# Side-chain swaps in a minibinder against a phage DNA ligase domain

The target is an NAD-dependent DNA ligase adenylation domain-containing protein from Caudoviricetes, possibly a single domain of it.

Target sequence: MTPLQELNHRERQVLVHAYLYYKLNKNLVGDNLYDHFSFDLDRLIKKYPEDFKKSVFYKDFHGFNPSSGYYLNYDQPWVRDRAFWLLKVT

Starting binder, 75 residues: SEIEKLLEKLSPDVREMMEKFLEMVESGASLEEIKPEFADIMIFVDDEEDLRRVVKIFKIILVEYFGENRKRRKQ

Computed backbone of the complex, before any changes:
Amino acid sequence: MTPLQELNHRERQVLVHAYLYYKLNKNLVGDNLYDHFSFDLDRLIKKYPEDFKKSVFYKDFHGFNPSSGYYLNYDQPWVRDRAFWLLKVT
Amino acid sequence: SEIEKLLEKLSPDVREMMEKFLEMVESGASLEEIKPEFADIMIFVDDEEDLRRVVKIFKIILVEYFGENRKRRKQ
């Protein structure tokens, strides 16, 4: 995957798992999965700032603090849809 | 097979992820091991048709590899 593709993927991971964790009080596949994705996304943003500016969810992650995600705009229709698909399927 | 037909319709990146996922399943990975891997694929996929296809493949896998455990003793 290119840096941009990795950033787009991690952005989706963080939003979907934030919805699961904060909105639904669920951990899909382990206790620290959100923290893992969140800190890994922070590393990618710092490593590839030009690709980050081009990423699909740049608006949602500008000024991102990986220590906490309660303020993220995870309550979007596509995030909710994906979160419920994951709960139904897995 | 139905799985092969669905794989052929996937975008290249999604297909590659699903092919690696199938290798994991065929090597004997447990349901607990494959669920987080499939969840990651579902999050990766941004195309609605590809999402439906990967979910359909997973449901076939559940039936063929996990849904018949009481009939299958050793495989």

The site is largely helical. On the target, His9, Arg12, Gln13 and Val16 form one side, and Arg82, Trp85, Leu86, Val89 and Thr90 the other, with Leu28 and Val29 in a nearby loop. The binder meets it mainly through helices 3 and 4 and the loop between them.

All structures and binding effects here are computed, not measured. Each design is compared with the template, the best design so far.

## M42Q

With M42Q, computed binding goes down sharply. In the template, Met42 of helix 3 lies against the target's Trp85, Leu86 and Val89, while its backbone hydrogen-bonds to Arg82. The glutamine variant has no reliable bound arrangement. Its amide is probably costly to bury among nonpolar groups.

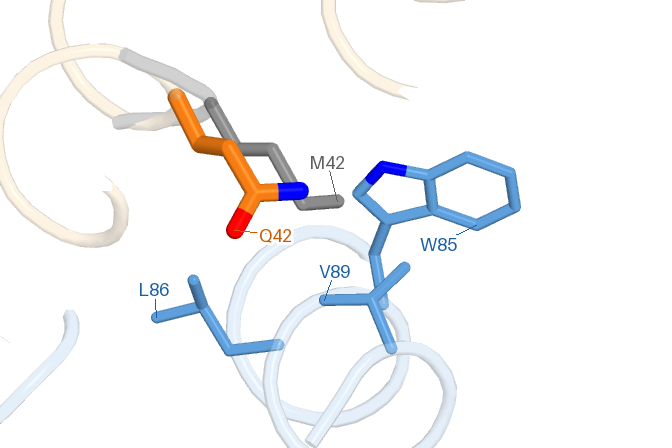
M42Q beside target Trp85, Leu86 and Val89, with the old side chain gray, the new one orange and target residues blue. Each close-up shows one of several predicted models, with close polar atoms joined by dashes; the text follows the consensus of the predictions, so the two can differ.

## L62R

Predicted affinity is much higher with L62R. Leu62, in helix 4, makes no lasting contact, whereas arginine hydrogen-bonds to the backbone of the target's Val89. A long hydrogen-bond donor plausibly reaches a group that leucine cannot use. This design becomes the template.

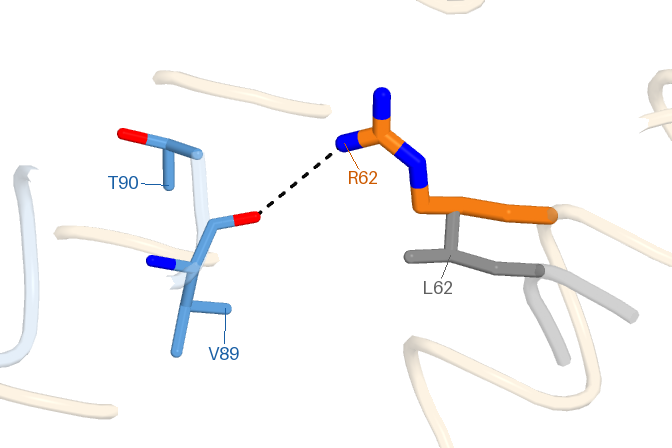
L62R with target Val89 and Thr90.

## F38V + M42I + D46T

The modelled interface deteriorates under F38V + M42I + D46T. Val38 touches the target's Thr90 instead of Val89. Ile42 keeps Val89 but loses Trp85 and Leu86, and the loop's Thr46 gives up the aspartate's salt bridge to target Arg12. Either loss could matter, and the swaps are not carried forward.

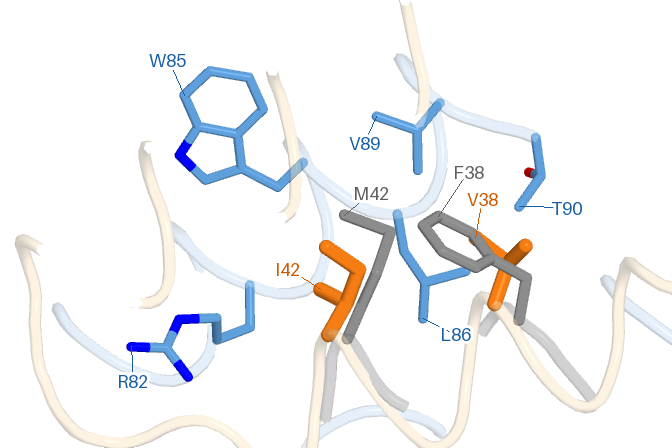
M42I and F38V with target Arg82, Trp85, Leu86, Val89 and Thr90.

## A39M + L51K + K74L

A39M + L51K + K74L makes computed binding go up. Ala39 in helix 3 only grazes the target's Leu28 and Leu86; methionine settles against both and Thr90, apparently filling spare room. Lys51 in helix 4 keeps contact with target Trp85 but brings a like charge near Arg82, and position 74 stays clear of the target. Binder Asp46 gains a second salt bridge, to Arg82. Met39 is an appealing explanation, though untested alone. All three swaps enter the template.

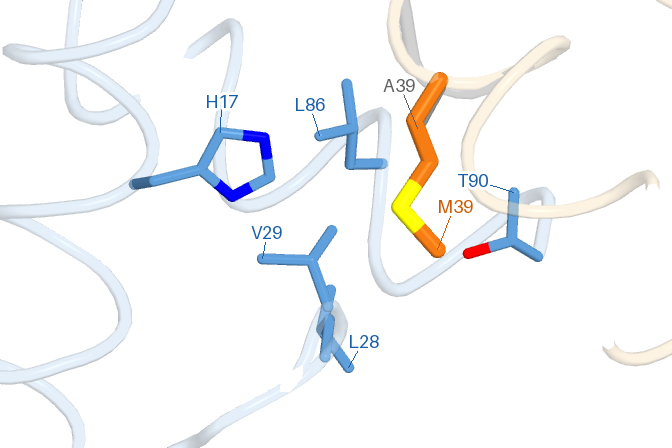
A39M with target His17, Leu28, Val29, Leu86 and Thr90.

## M42I + I43V + V45T

Predicted affinity is lower for M42I + I43V + V45T. Ile42 loses the target's Trp85 and Val89, and the loop's Thr45 also lets go of Trp85. Val43 retains the isoleucine's packing but not its backbone bond to target Arg12. Poorer coverage of the tryptophan may be responsible. The template stands.

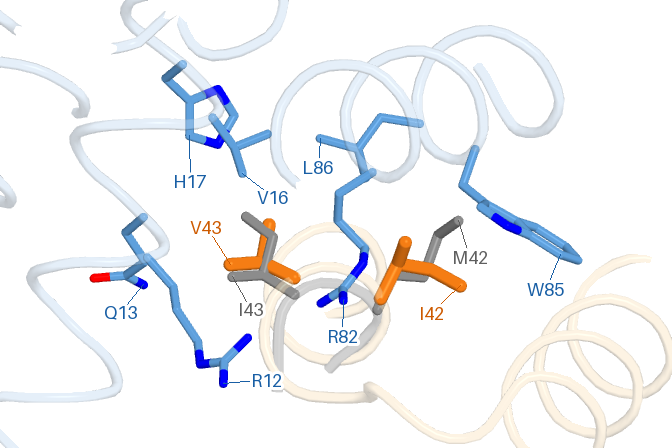
I43V and M42I with target Arg12, Gln13, Val16, Arg82, Trp85 and Leu86.

## V55I

With V55I, the modelled interface deteriorates. Both side chains rest on the target's Trp85 and Val89 from helix 4, so the contacts offer little explanation. The extra carbon may crowd an already snug fit. Valine stays.

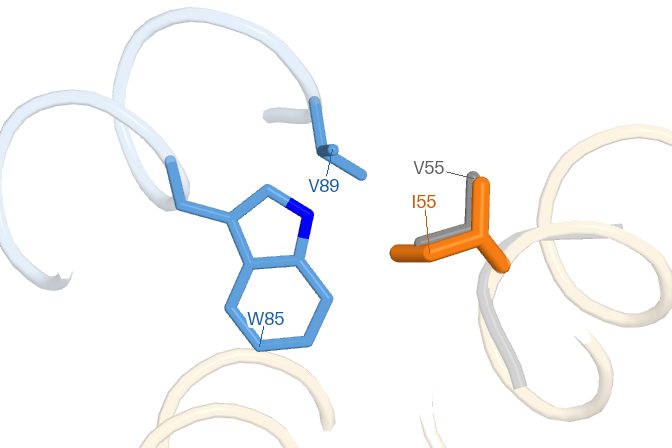
V55I with target Trp85 and Val89.

## M42I + F44Y + D46T

Computed binding goes down steeply for M42I + F44Y + D46T. Tyr44 keeps the target's His9 and adds Met1, but Ile42 loses Val89, and Thr46 forfeits the salt bridges to Arg12 and Arg82. Those losses plausibly dominate, and the design is set aside.

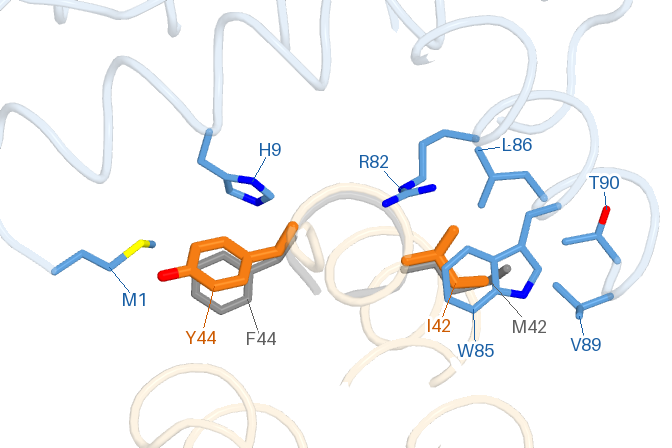
M42I and F44Y with target Met1, His9, Arg82, Trp85, Leu86 and Val89.

## I43T + V45M + D46L

I43T + V45M + D46L leaves predicted affinity far lower, with no dependable docking. In the template, Ile43 nestles among the target's Arg12, Gln13, Val16 and Leu86, Val45 touches Trp85, and Asp46 pairs with both arginines. Added polarity at 43, added bulk at 45 and lost charge at 46 could each contribute. None is kept.

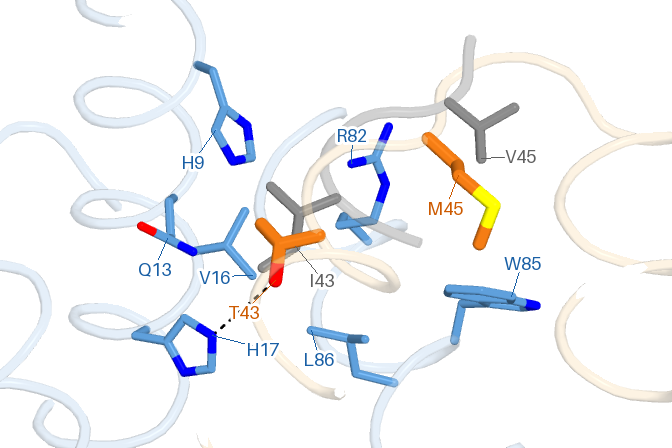
I43T and V45M with target Gln13, Val16, Arg82, Trp85 and Leu86.

## L31R + I43V

The modelled interface deteriorates greatly with L31R + I43V. Position 31, in helix 3, has no stable target contact before or after. Val43 keeps its backbone bonds and gains the target's His9, but loses Val16 and Leu86, while binder Phe58 leaves Val89. Arg31 might disturb the binder's own packing, though the contacts do not establish this. The template is unchanged.

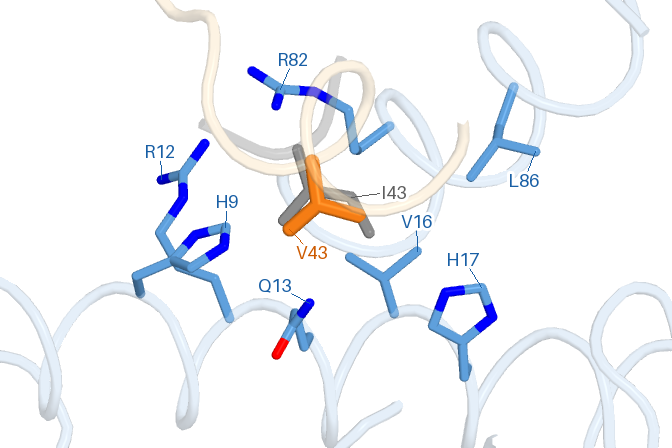
I43V with target His9, Arg12, Gln13, Val16, Arg82 and Leu86.

## M39P

M39P sends computed binding far down. Methionine's contacts with the target's Leu28, Leu86 and Thr90 give way to an uncertain placement of the binder. Proline is short and lacks a backbone NH, so it probably both vacates the space and distorts helix 3. Met39 remains.

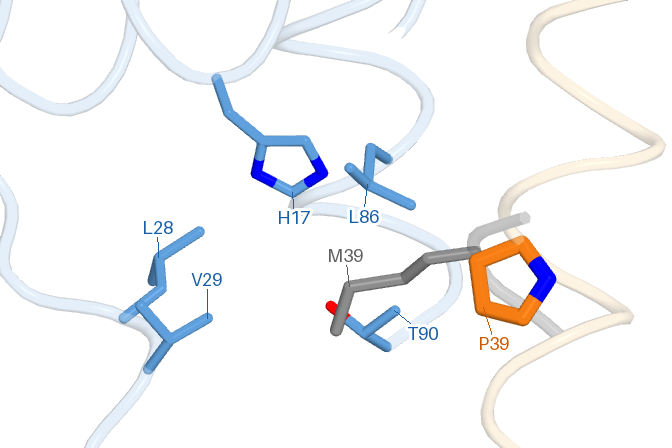
M39P with target Leu28, Val29, Leu86 and Thr90.

## M42I + I43V

For M42I + I43V, predicted affinity is much lower, and no trustworthy complex emerges. These helix 3 neighbours ordinarily span the site, from the target's Trp85 and Val89 to Gln13 and Val16. Shortening both may loosen that hold, although it is unclear why the earlier version with V45T suffers less. The pair is dropped.

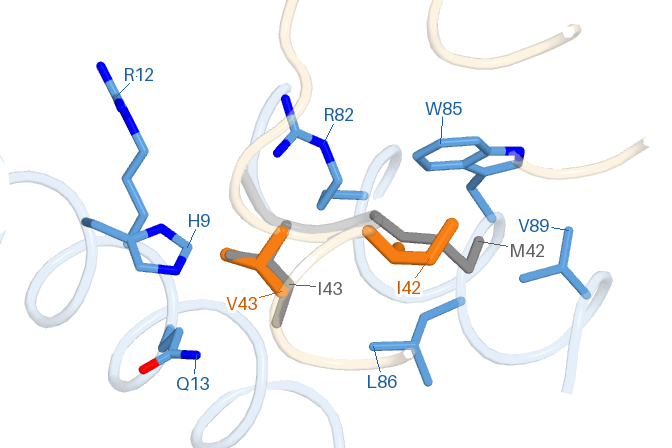
I43V and M42I with target Arg12, Gln13, Arg82, Trp85, Leu86 and Val89.

## I43V

I43V alone leaves computed binding about level. Valine still packs against the target's Arg12, Gln13 and Val16, while losing Leu86 and the backbone bond to Arg12. This tolerance suggests that the earlier declines involve its partner swaps, M42I and L31R, alone or in combination with it. The template keeps Ile43.

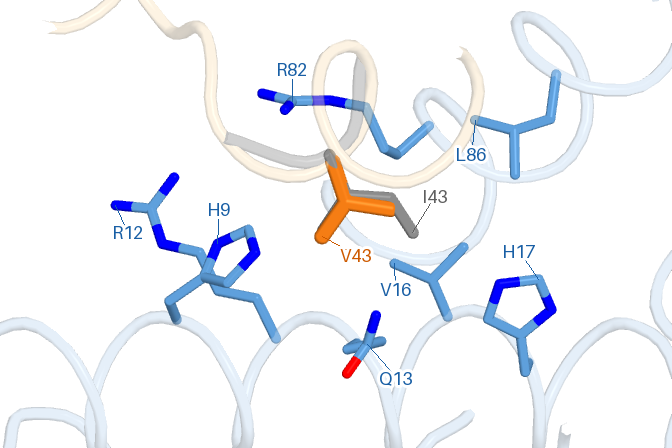
I43V with target Arg12, Gln13, Val16, Arg82 and Leu86.

## F38E + F44L + D46N

Under F38E + F44L + D46N, the modelled interface deteriorates severely, and the binder finds no convincing position. The swaps put a charge near the target's Val89, which Phe38 only brushes, remove the ring lying on His9, and neutralize the partner of Arg12 and Arg82. Their shares cannot be separated, and none is adopted.

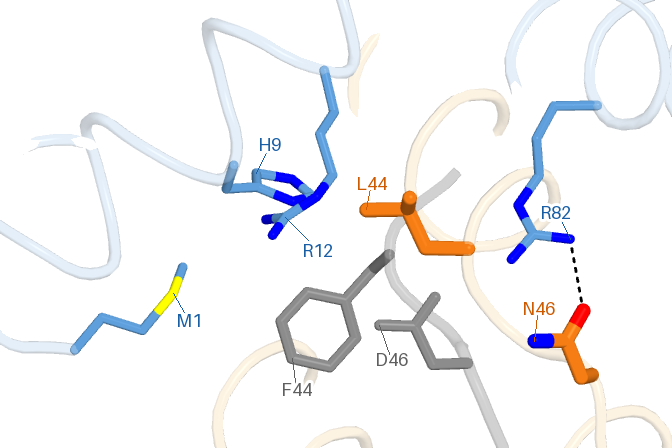
F44L and D46N with target Met1, His9, Arg12 and Arg82.

## K35L + D40S

Predicted affinity is higher with K35L + D40S, both in helix 3. Leu35 trades lysine's hydrogen bond to the backbone of target Thr90 for packing against that residue. Ser40 preserves the aspartate's hydrogen bonds to the target's His9 and Gln13 and adds a backbone bond to His9. A small, neutral side chain may let the helix sit closer, but either swap could supply the gain. Both join the template.

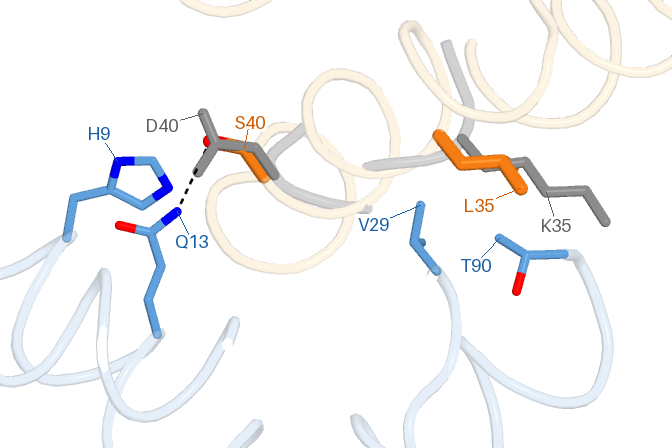
D40S and K35L with target His9, Gln13, Val29 and Thr90.

## I43Q + F44L

Computed binding goes down heavily with I43Q + F44L, and the bound geometry becomes unreliable. Glutamine brings an amide to the spot beside the target's Val16 and Leu86, while leucine removes the ring resting on Met1 and His9. Both plausibly weaken nonpolar packing. The template is retained.

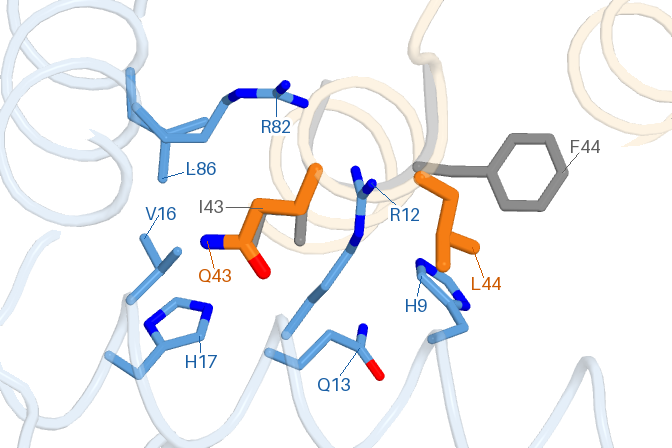
I43Q and F44L, laid onto the template's pose, with target His9, Arg12, Gln13, Val16 and Leu86.

## F44Y

F44Y makes little difference to predicted affinity. Tyrosine lies against the target's Met1 and His9 just as phenylalanine does, so the ring seems to suffice. This hints that the decline with M42I + F44Y + D46T comes from the other two swaps. Phe44 stays.

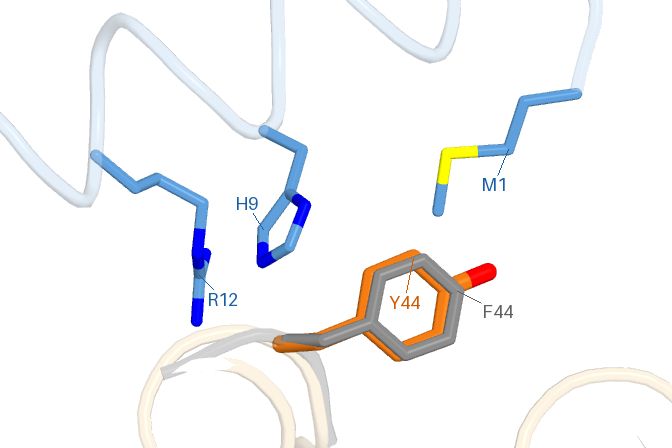
F44Y with target Met1, His9 and Arg12.

## I43V + V55I

With I43V + V55I, the modelled interface deteriorates. Val43 keeps its backbone bonds but loses the target's Leu86, and Ile55 touches Trp85 and Val89 as valine does. Their separate results on the previous template make V55I the likelier cause. Neither is carried forward.

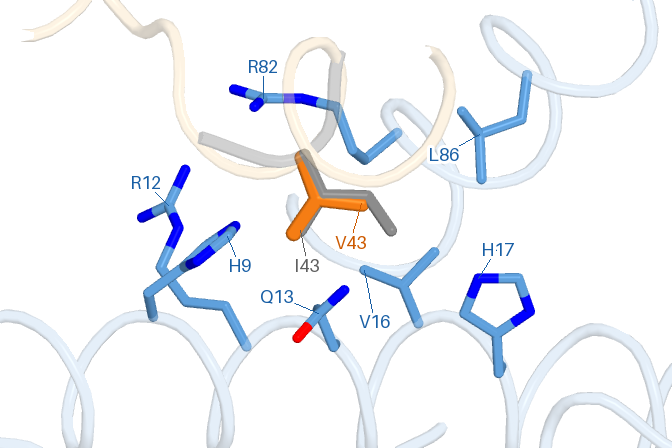
I43V with target Arg12, Gln13, Val16, Arg82 and Leu86.

## The best design and what the target wants

The best design carries K35L + A39M + D40S + L51K + L62R + K74L. Its predicted affinity is far higher than the starting binder's, and its interface is modelled with confidence.

Best design: SEIEKLLEKLSPDVREMMEKFLEMVESGASLEEILPEFMSIMIFVDDEEDKRRVVKIFKIIRVEYFGENRKRRLQ

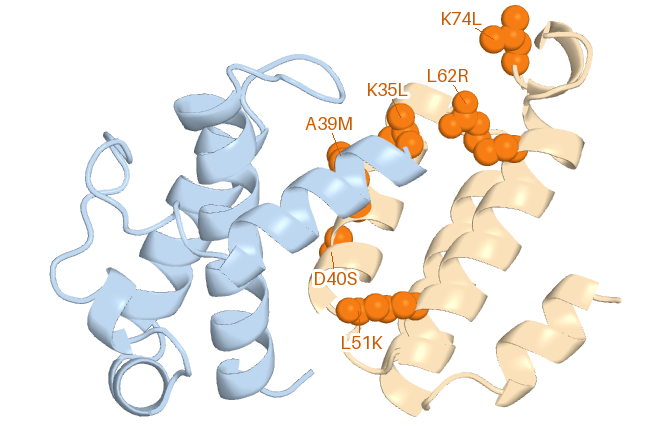
The whole complex, with the target pale blue, the binder pale orange and side chains that differ from the start as orange spheres.

The predictions favor a nonpolar face on binder helix 3: Met42 against the target's Trp85, Leu86 and Val89, Met39 against Leu28, Val29 and Leu86, isoleucine or valine at 43 beside Val16, and an aromatic ring at 44 on Met1 and His9. Binder Val45, Val55 and Phe58 complete the cover over target Trp85 and Val89.

Around this core, they favor polar partners: binder Ser40 for the target's His9 and Gln13, and Asp46 for Arg12 and Arg82. Ser40, Leu35 and Met39 arrive only with other swaps, so their individual worth is uncertain. Arg62 brings a large predicted gain by itself, although its hydrogen bond is not among the best design's steady contacts.

The clearest things to avoid in the binder are glutamine at 42, proline at 39 and isoleucine at 55. Combinations containing isoleucine at 42, a polar residue at 43, leucine at 44, an uncharged residue at 46 or arginine at 31 also lower computed binding.